Biochemist: An arginine stands out on one strand of our target, beside a patch of valine, leucine and alanine. The target is a DUF7489 domain-containing protein from Actinomycetes, possibly just one domain of it, and the binder is a nanobody.

The target sequence is: MSDSWEGVVLRKSRGLLDGSNLYRRLTIRLADGTAVKVRVDRDVWNNVTVGDTVSKAPGRKPVIVD

The starting nanobody is: EVQLLESGGGLVQPGGSLRLSCAASGFTSSIPLMSWVRQAPGKGPEWVSGIFKGSNFIYYADSVKGRFTISRDNSKNTLYLQMNSLRAEDTAVYYCARLAVDEDGEPRDYRGQGTLVTVSS

Folding the sequences together gives this model.
């Protein structure tokens, strides 16, 4: 379960699943050196840049951290 | 040119302490993640600890929680690892690692040459 995490954006990607939903994903480097892909909504995806640190709190959308 | 230089390793008895340092130079861009990774003889690399930009986000491997403390001094561009209550299984080469985003926007991983810590009675 990853309802809470912090990480660095390595890559932004998007695609269509079955032509009906656009998935927007970030590839996130976690502290332990592993990477995960997370689905984010359009406004989060549009506002992050590779290299940003992002923090996700439970029940909240991810935010960029300075 | 980018350089990472670890220091502070040595021979220490079980239960002892060491403080590792990692001096960095040549980084001109953001460094969102700094880490310690260790590699014991004949083993693969093991992540030890990491600190994200802003230093409120600090993480440790379960095997070192409560014994090791990561910290940084941004004015000296230096990362530290305070290692207490050392055990034989902590014997390894310790590497300082950084994830940086270079001027071309590409994330890149950098690692030093390591410093040897030997814990032996």
């Amino acid at each position: 379960m990853s309802d809470s995490w912090e990480g660095v954006v390595l890559r932004k990607s998007r695609g269509l699943l079955d032509g009906s939903n656009l998935y927007r994903r970030l590839t996130i480097r976690l502290a332990d050196g592993t990477a995960v892909k997370v689905r984010v909504d359009r406004d989060v995806w549009n506002n992050v840049t590779v290299g940003d640190t992002v923090s996700k709190a439970p029940g909240r959308k991810p935010v960029i951290v300075d | 040119e980018v350089q990472l230089l670890e220091s502070g390793g040595g021979l220490v008895q079980p239960g002892g302490s060491l403080r590792l340092s990692c001096a960095a130079s040549g980084f001109t861009s953001s460094i969102p993640l700094m880490s310690w990774v260790r590699q014991a003889p004949g083993k693969g690399p093991e992540w030890v600890s990491g600190i994200f930009k802003g230093s409120n986000f600090i993480y440790y491997a379960d095997s070192v929680k409560g014994r090791f403390t990561i910290s940084r001094d941004n004015s000296k561009n230096t990362l530290y690892l305070q290692m207490n209550s050392l055990r034989a299984e902590d014997t390894a080469v310790y590497y300082c690692a950084r994830l940086a985003v270079d001027e071309d926007g590409e994330p890149r991983d950098y690692r030093g040459q390591g410093t040897l810590v030997t814990v032996s009675s």

How do they meet?

Structural biologist: Every structure here is predicted, and each verdict on binding comes from scoring those modelled interfaces, not from measurement. Numbering runs sequentially along each chain, with no antibody scheme. In CDR3, D109 forms a salt bridge with that arginine, target R29, while L99 and P107 together cover target V8, L10 and V50. CDR1's P32 also meets V8. In CDR2, F52 lies across target E6, G7, V8, A31 and T53, with F57 and Y59 beside E6. Framework W47 hydrogen-bonds to the backbone of target A31.

Biochemist: Each round builds on the best design so far, the parent sequence. What happens with P107W+D109W?

Structural biologist: P107 rests against target L10 and V50, and D109 pairs with R29. Predicted binding is reduced. W107 adds a hydrogen bond to the L10 backbone, but W109 only grazes R29, and nanobody L99 loses L10. The missing salt bridge may outweigh the gains, though the edits aren't separated.

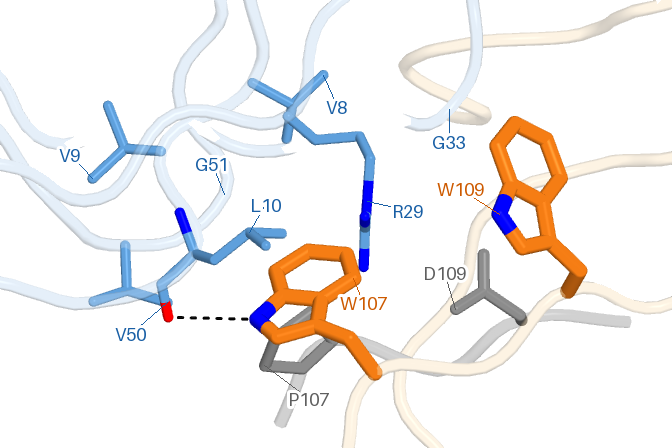
P107W+D109W near target L10, R29 and V50, with old side chains gray, new ones orange and target residues blue. Dashes in these pictures mark polar contacts in a single prediction; the description keeps to bonds found in a majority of the models.

Biochemist: What about I31V+G54S?

Structural biologist: I31 in CDR1 has no stable contact, and G54 in CDR2 brushes target D66. The pair improves predicted binding and is carried forward. V31 stays off the target, while S54 lightly touches its V65 and D66. Such faint contacts don't explain the gain.

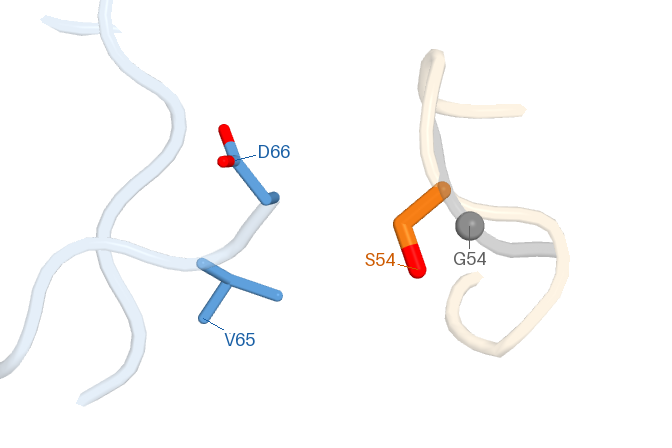
G54S beside target V65 and D66.

Biochemist: And S30N+M34E, in CDR1?

Structural biologist: Neither original residue keeps hold of the target. Predicted binding is improved, so this becomes the parent sequence. N30 just reaches target G51, and E34 has no lasting partner. An effect on loop shape is possible, but the contacts offer no clear reason.

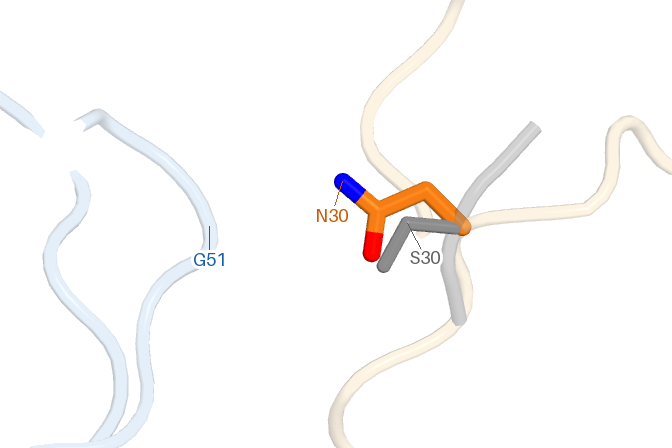
S30N beside target G51.

Biochemist: How does S35W+V101N fare?

Structural biologist: S35 in CDR1 skims target A31, and V101 in CDR3 sits against target V50. Predicted binding is greatly reduced. N101 lets go of V50, and W35 merely brushes target R29. Nanobody W47 loses its packing against A31, and Y59 its hydrogen bond to target E6. The bulky tryptophan may shift the interface while the polar asparagine gives up a hydrophobic contact.

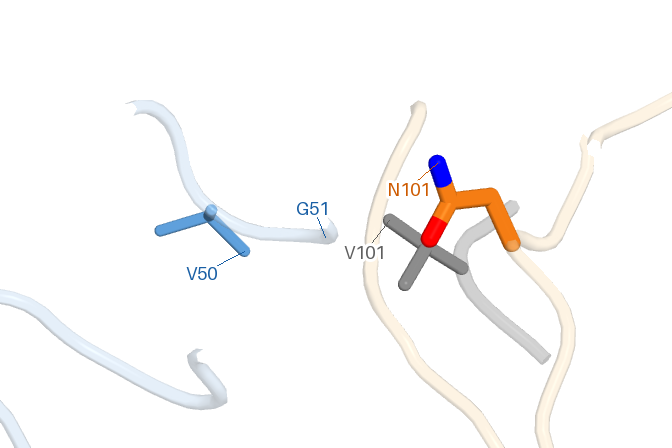
V101N with target V50 and G51.

Biochemist: What does D102E+E106R do?

Structural biologist: Both are CDR3 positions without a consistent target partner. Predicted binding is essentially unchanged, and the parent sequence stays. The replacements don't engage the target either, which probably explains the tolerance, although nanobody V101 loses touch with target V50.

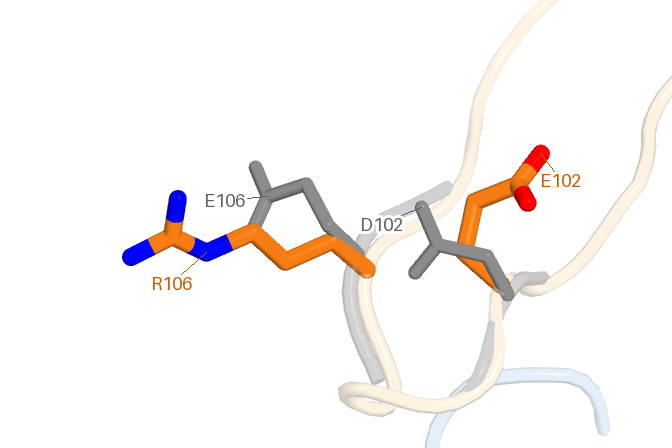
D102E+E106R, with no target residue near enough to draw.

Biochemist: And the single edit L33A?

Structural biologist: L33 in CDR1 lightly touches target V8, R29, L30 and A31. Alanine reduces predicted binding. It keeps only a faint contact with V8, and nanobody W47 and Y59 lose their hydrogen bonds, picking up contacts with target G33 and D32. I infer that leucine's bulk helps keep those neighbours seated.

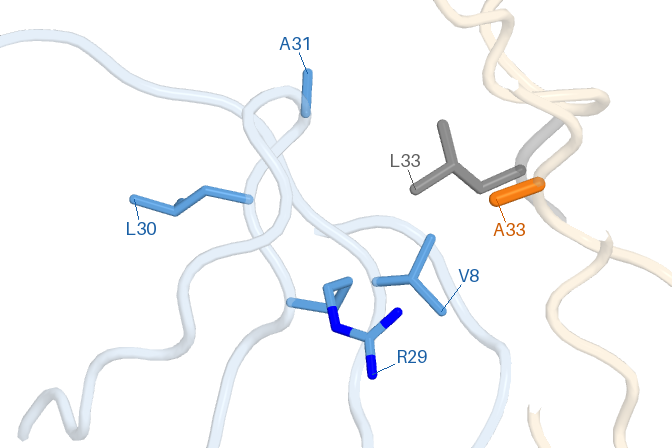
L33A among target V8, R29, L30 and A31.

Biochemist: What comes of D109V?

Structural biologist: D109 is the charge partner of target R29. There is a large reduction in predicted binding. Valine makes no persistent contact, and the hydrogen bonds from nanobody W47 and Y59 disappear too. The salt bridge seems to help position the wider interface, something a short hydrocarbon side chain may be unable to do.

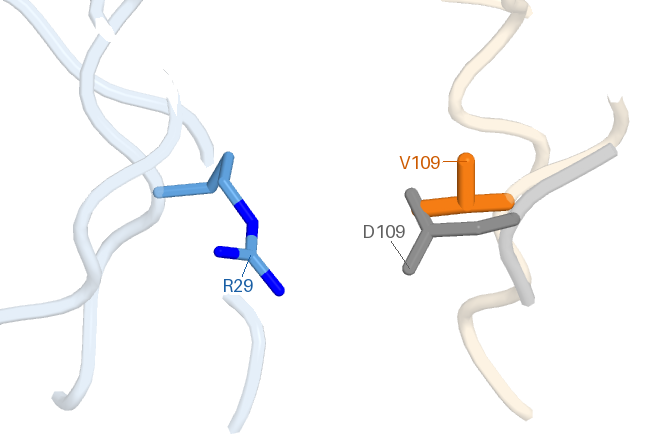
D109V with target R29.

Biochemist: How about S54T?

Structural biologist: S54 only grazes target V65. Predicted binding comes out about the same, so serine stays. Threonine's extra methyl group allows fuller packing against V65, but that contact apparently adds little.

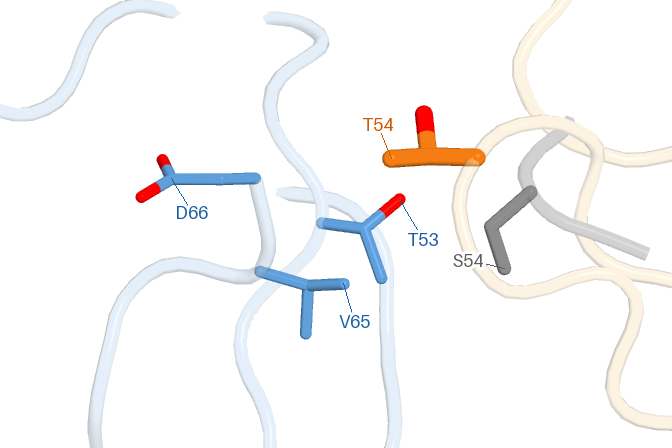
S54T near target T53, V65 and D66.

Biochemist: What happens with Y59F+P107W?

Structural biologist: Y59 hydrogen-bonds to target E6 and leans on A31, while P107 covers target L10 and V50. Together the edits reduce predicted binding. F59 touches E6 and A31 but lacks the hydroxyl for that bond. W107 again bonds to the L10 backbone, while nanobody L99 loses L10 and V101 loses V50. Either the missing hydroxyl or crowding in CDR3 could be responsible.

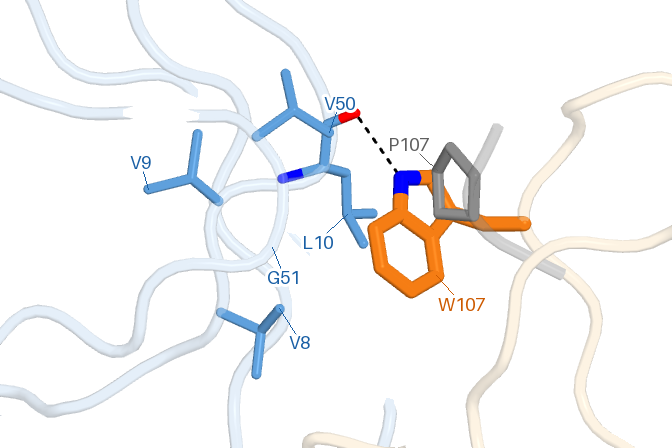
P107W near target L10, V50 and G51.

Biochemist: And D109Q?

Structural biologist: The aspartate makes the salt bridge to target R29. With glutamine, predicted binding is reduced. Q109 still hydrogen-bonds to R29, and the other contacts hold, which may be why it costs less than valine. A neutral hydrogen bond appears to be an incomplete substitute for a charge pair.

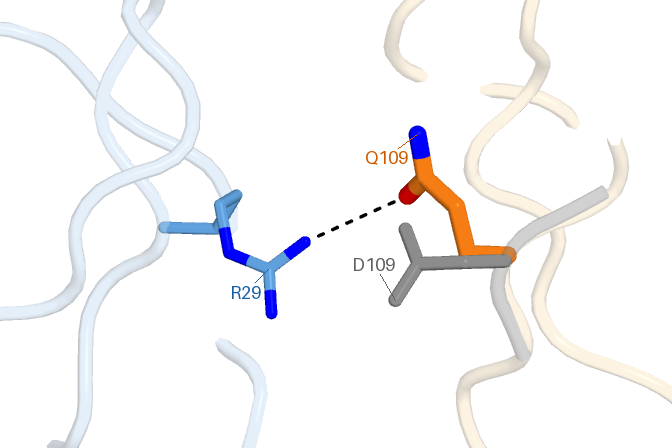
D109Q beside target R29.

Biochemist: Where does L33Y+Y59K lead?

Structural biologist: L33 skims target V8 and the stretch from R29 to A31, and Y59 bonds to target E6 and touches A31. Predicted binding is effectively unchanged, and neither edit is kept. Y33 hydrogen-bonds to the A31 backbone, K59 forms a salt bridge with E6, and nanobody F57 gains target S55. Each replacement may preserve the old role, or one may offset the other.

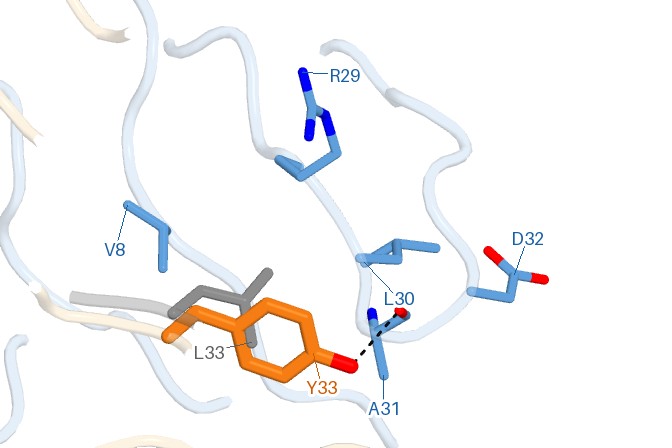
L33Y near target V8, R29, A31 and D32.

Biochemist: What about P32V+D109T?

Structural biologist: P32 nestles against target V8 and G51, and D109 pairs with target R29. This round sharply reduces predicted binding. V32 keeps both of proline's contacts, but T109 has no steady partner, and nanobody W47 and Y59 lose their hydrogen bonds. The pattern resembles D109V, though this pair alone can't apportion the loss.

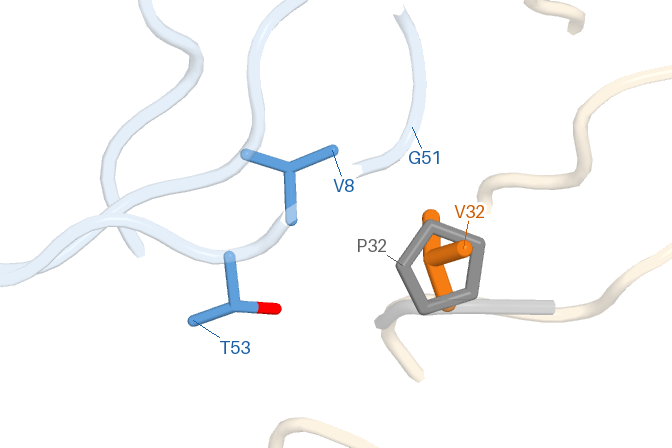
P32V with target V8, G51 and T53.

Biochemist: And D109T by itself?

Structural biologist: Again the starting point is the salt bridge to target R29. Predicted binding is reduced, though less severely than with the pair. T109 scarcely reaches R29, and the same nanobody hydrogen bonds vanish. Losing the charge probably accounts for this, and the comparison suggests that P32V carries its own cost, perhaps because proline stiffens CDR1.

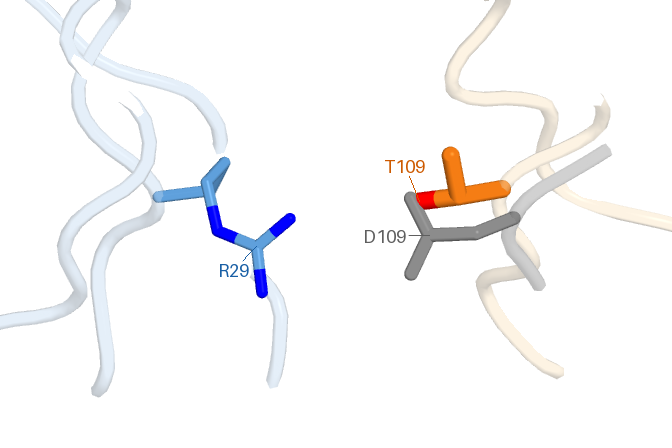
D109T with target R29.

Biochemist: What does F57R give?

Structural biologist: In the parent sequence, F57 lies against target E6. Arginine improves predicted binding, and the edit is carried forward. R57 retains that packing and adds a salt bridge to E6. A long, positively charged side chain plausibly suits a glutamate better than a neutral ring does.

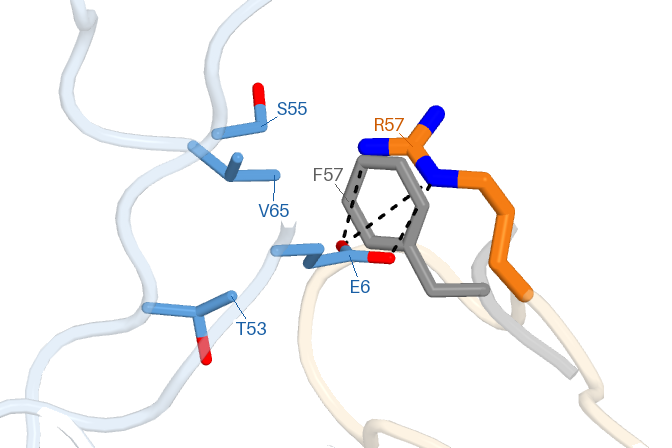
F57R near target E6, T53, S55 and V65.

Biochemist: How does P32H+R57Y compare?

Structural biologist: P32 contacts target V8 and G51, and R57 pairs with target E6. The result is reduced predicted binding. H32 keeps its packing and adds a hydrogen bond to the G51 backbone, while Y57 touches E6 without a salt bridge. That fits a preference for positive charge at nanobody position 57, although losing proline may also matter.

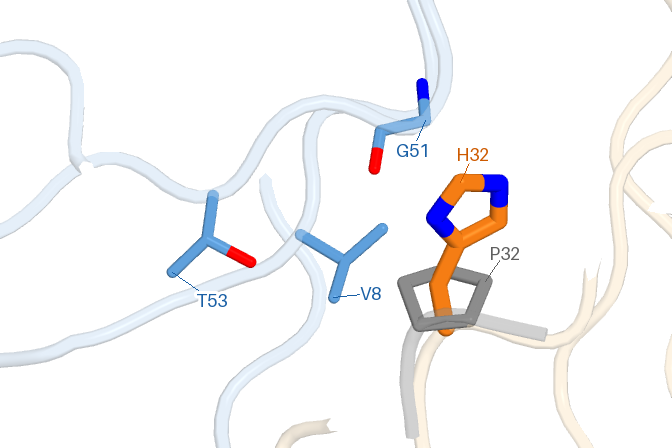
P32H beside target V8, G51 and T53.

Biochemist: And F52N+R57N?

Structural biologist: F52 spans target E6, G7, V8, A31 and T53, and R57 supplies the salt bridge to E6. Predicted binding is strongly reduced. Both asparagines hydrogen-bond to E6, and N52 also to T53, but the ring's coverage of G7, V8 and A31 is gone, as are the salt bridge and nanobody Y59's packing against E6. Small amides seem unable to replace the combination of aromatic surface and charge.

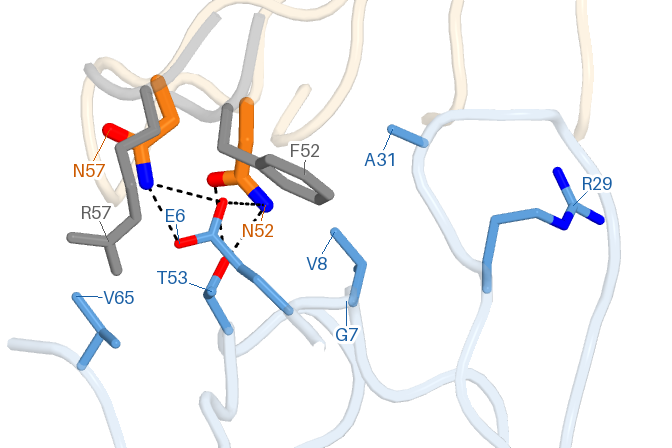
F52N+R57N near target E6, G7, V8, A31 and T53.

Biochemist: Which design is best overall?

Structural biologist: The one carrying S30N+I31V+M34E+G54S+F57R. Its predicted binding is greatly improved over the start, and its interface is modelled with confidence.

Its sequence is: EVQLLESGGGLVQPGGSLRLSCAASGFTSNVPLESWVRQAPGKGPEWVSGIFKSSNRIYYADSVKGRFTISRDNSKNTLYLQMNSLRAEDTAVYYCARLAVDEDGEPRDYRGQGTLVTVSS

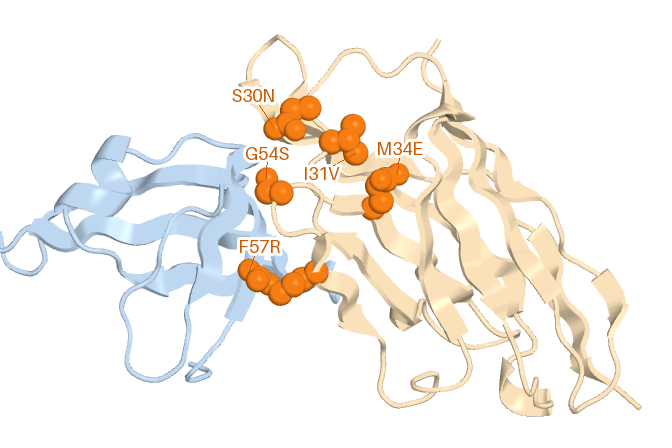
The whole final complex, with the target pale blue, the nanobody pale orange and side chains that differ from the start as orange spheres.

Biochemist: So what does this target want from a binder?

Structural biologist: The predictions favor complementary charges around a hydrophobic patch. Target R29 is best served by aspartate at nanobody position 109, ahead of every neutral replacement tried. Target E6 favors arginine at 57, and in the final model it also takes hydrogen bonds from nanobody S55 and Y59.

For the patch, the favored design keeps aromatic F52 over target G7, V8 and A31, with W47 bonded to the A31 backbone. Nonpolar P32, L99, V101 and P107 between them cover target V8, L10 and V50, and nanobody position 33 seems to need some bulk. The nanobody's N30, V31, E34 and S54 arrive in favorable pairs, with their individual roles unresolved.

The predictions disfavor neutralizing the nanobody's D109 or shrinking its L33 to alanine. Less certainly, since the edits come in pairs, they disfavor tryptophan at 35 or 107, replacing P32, removing the Y59 hydroxyl, and asparagine at 52, 57 or 101. An extra hydrogen bond is not expected to repay a lost salt bridge or lost packing here.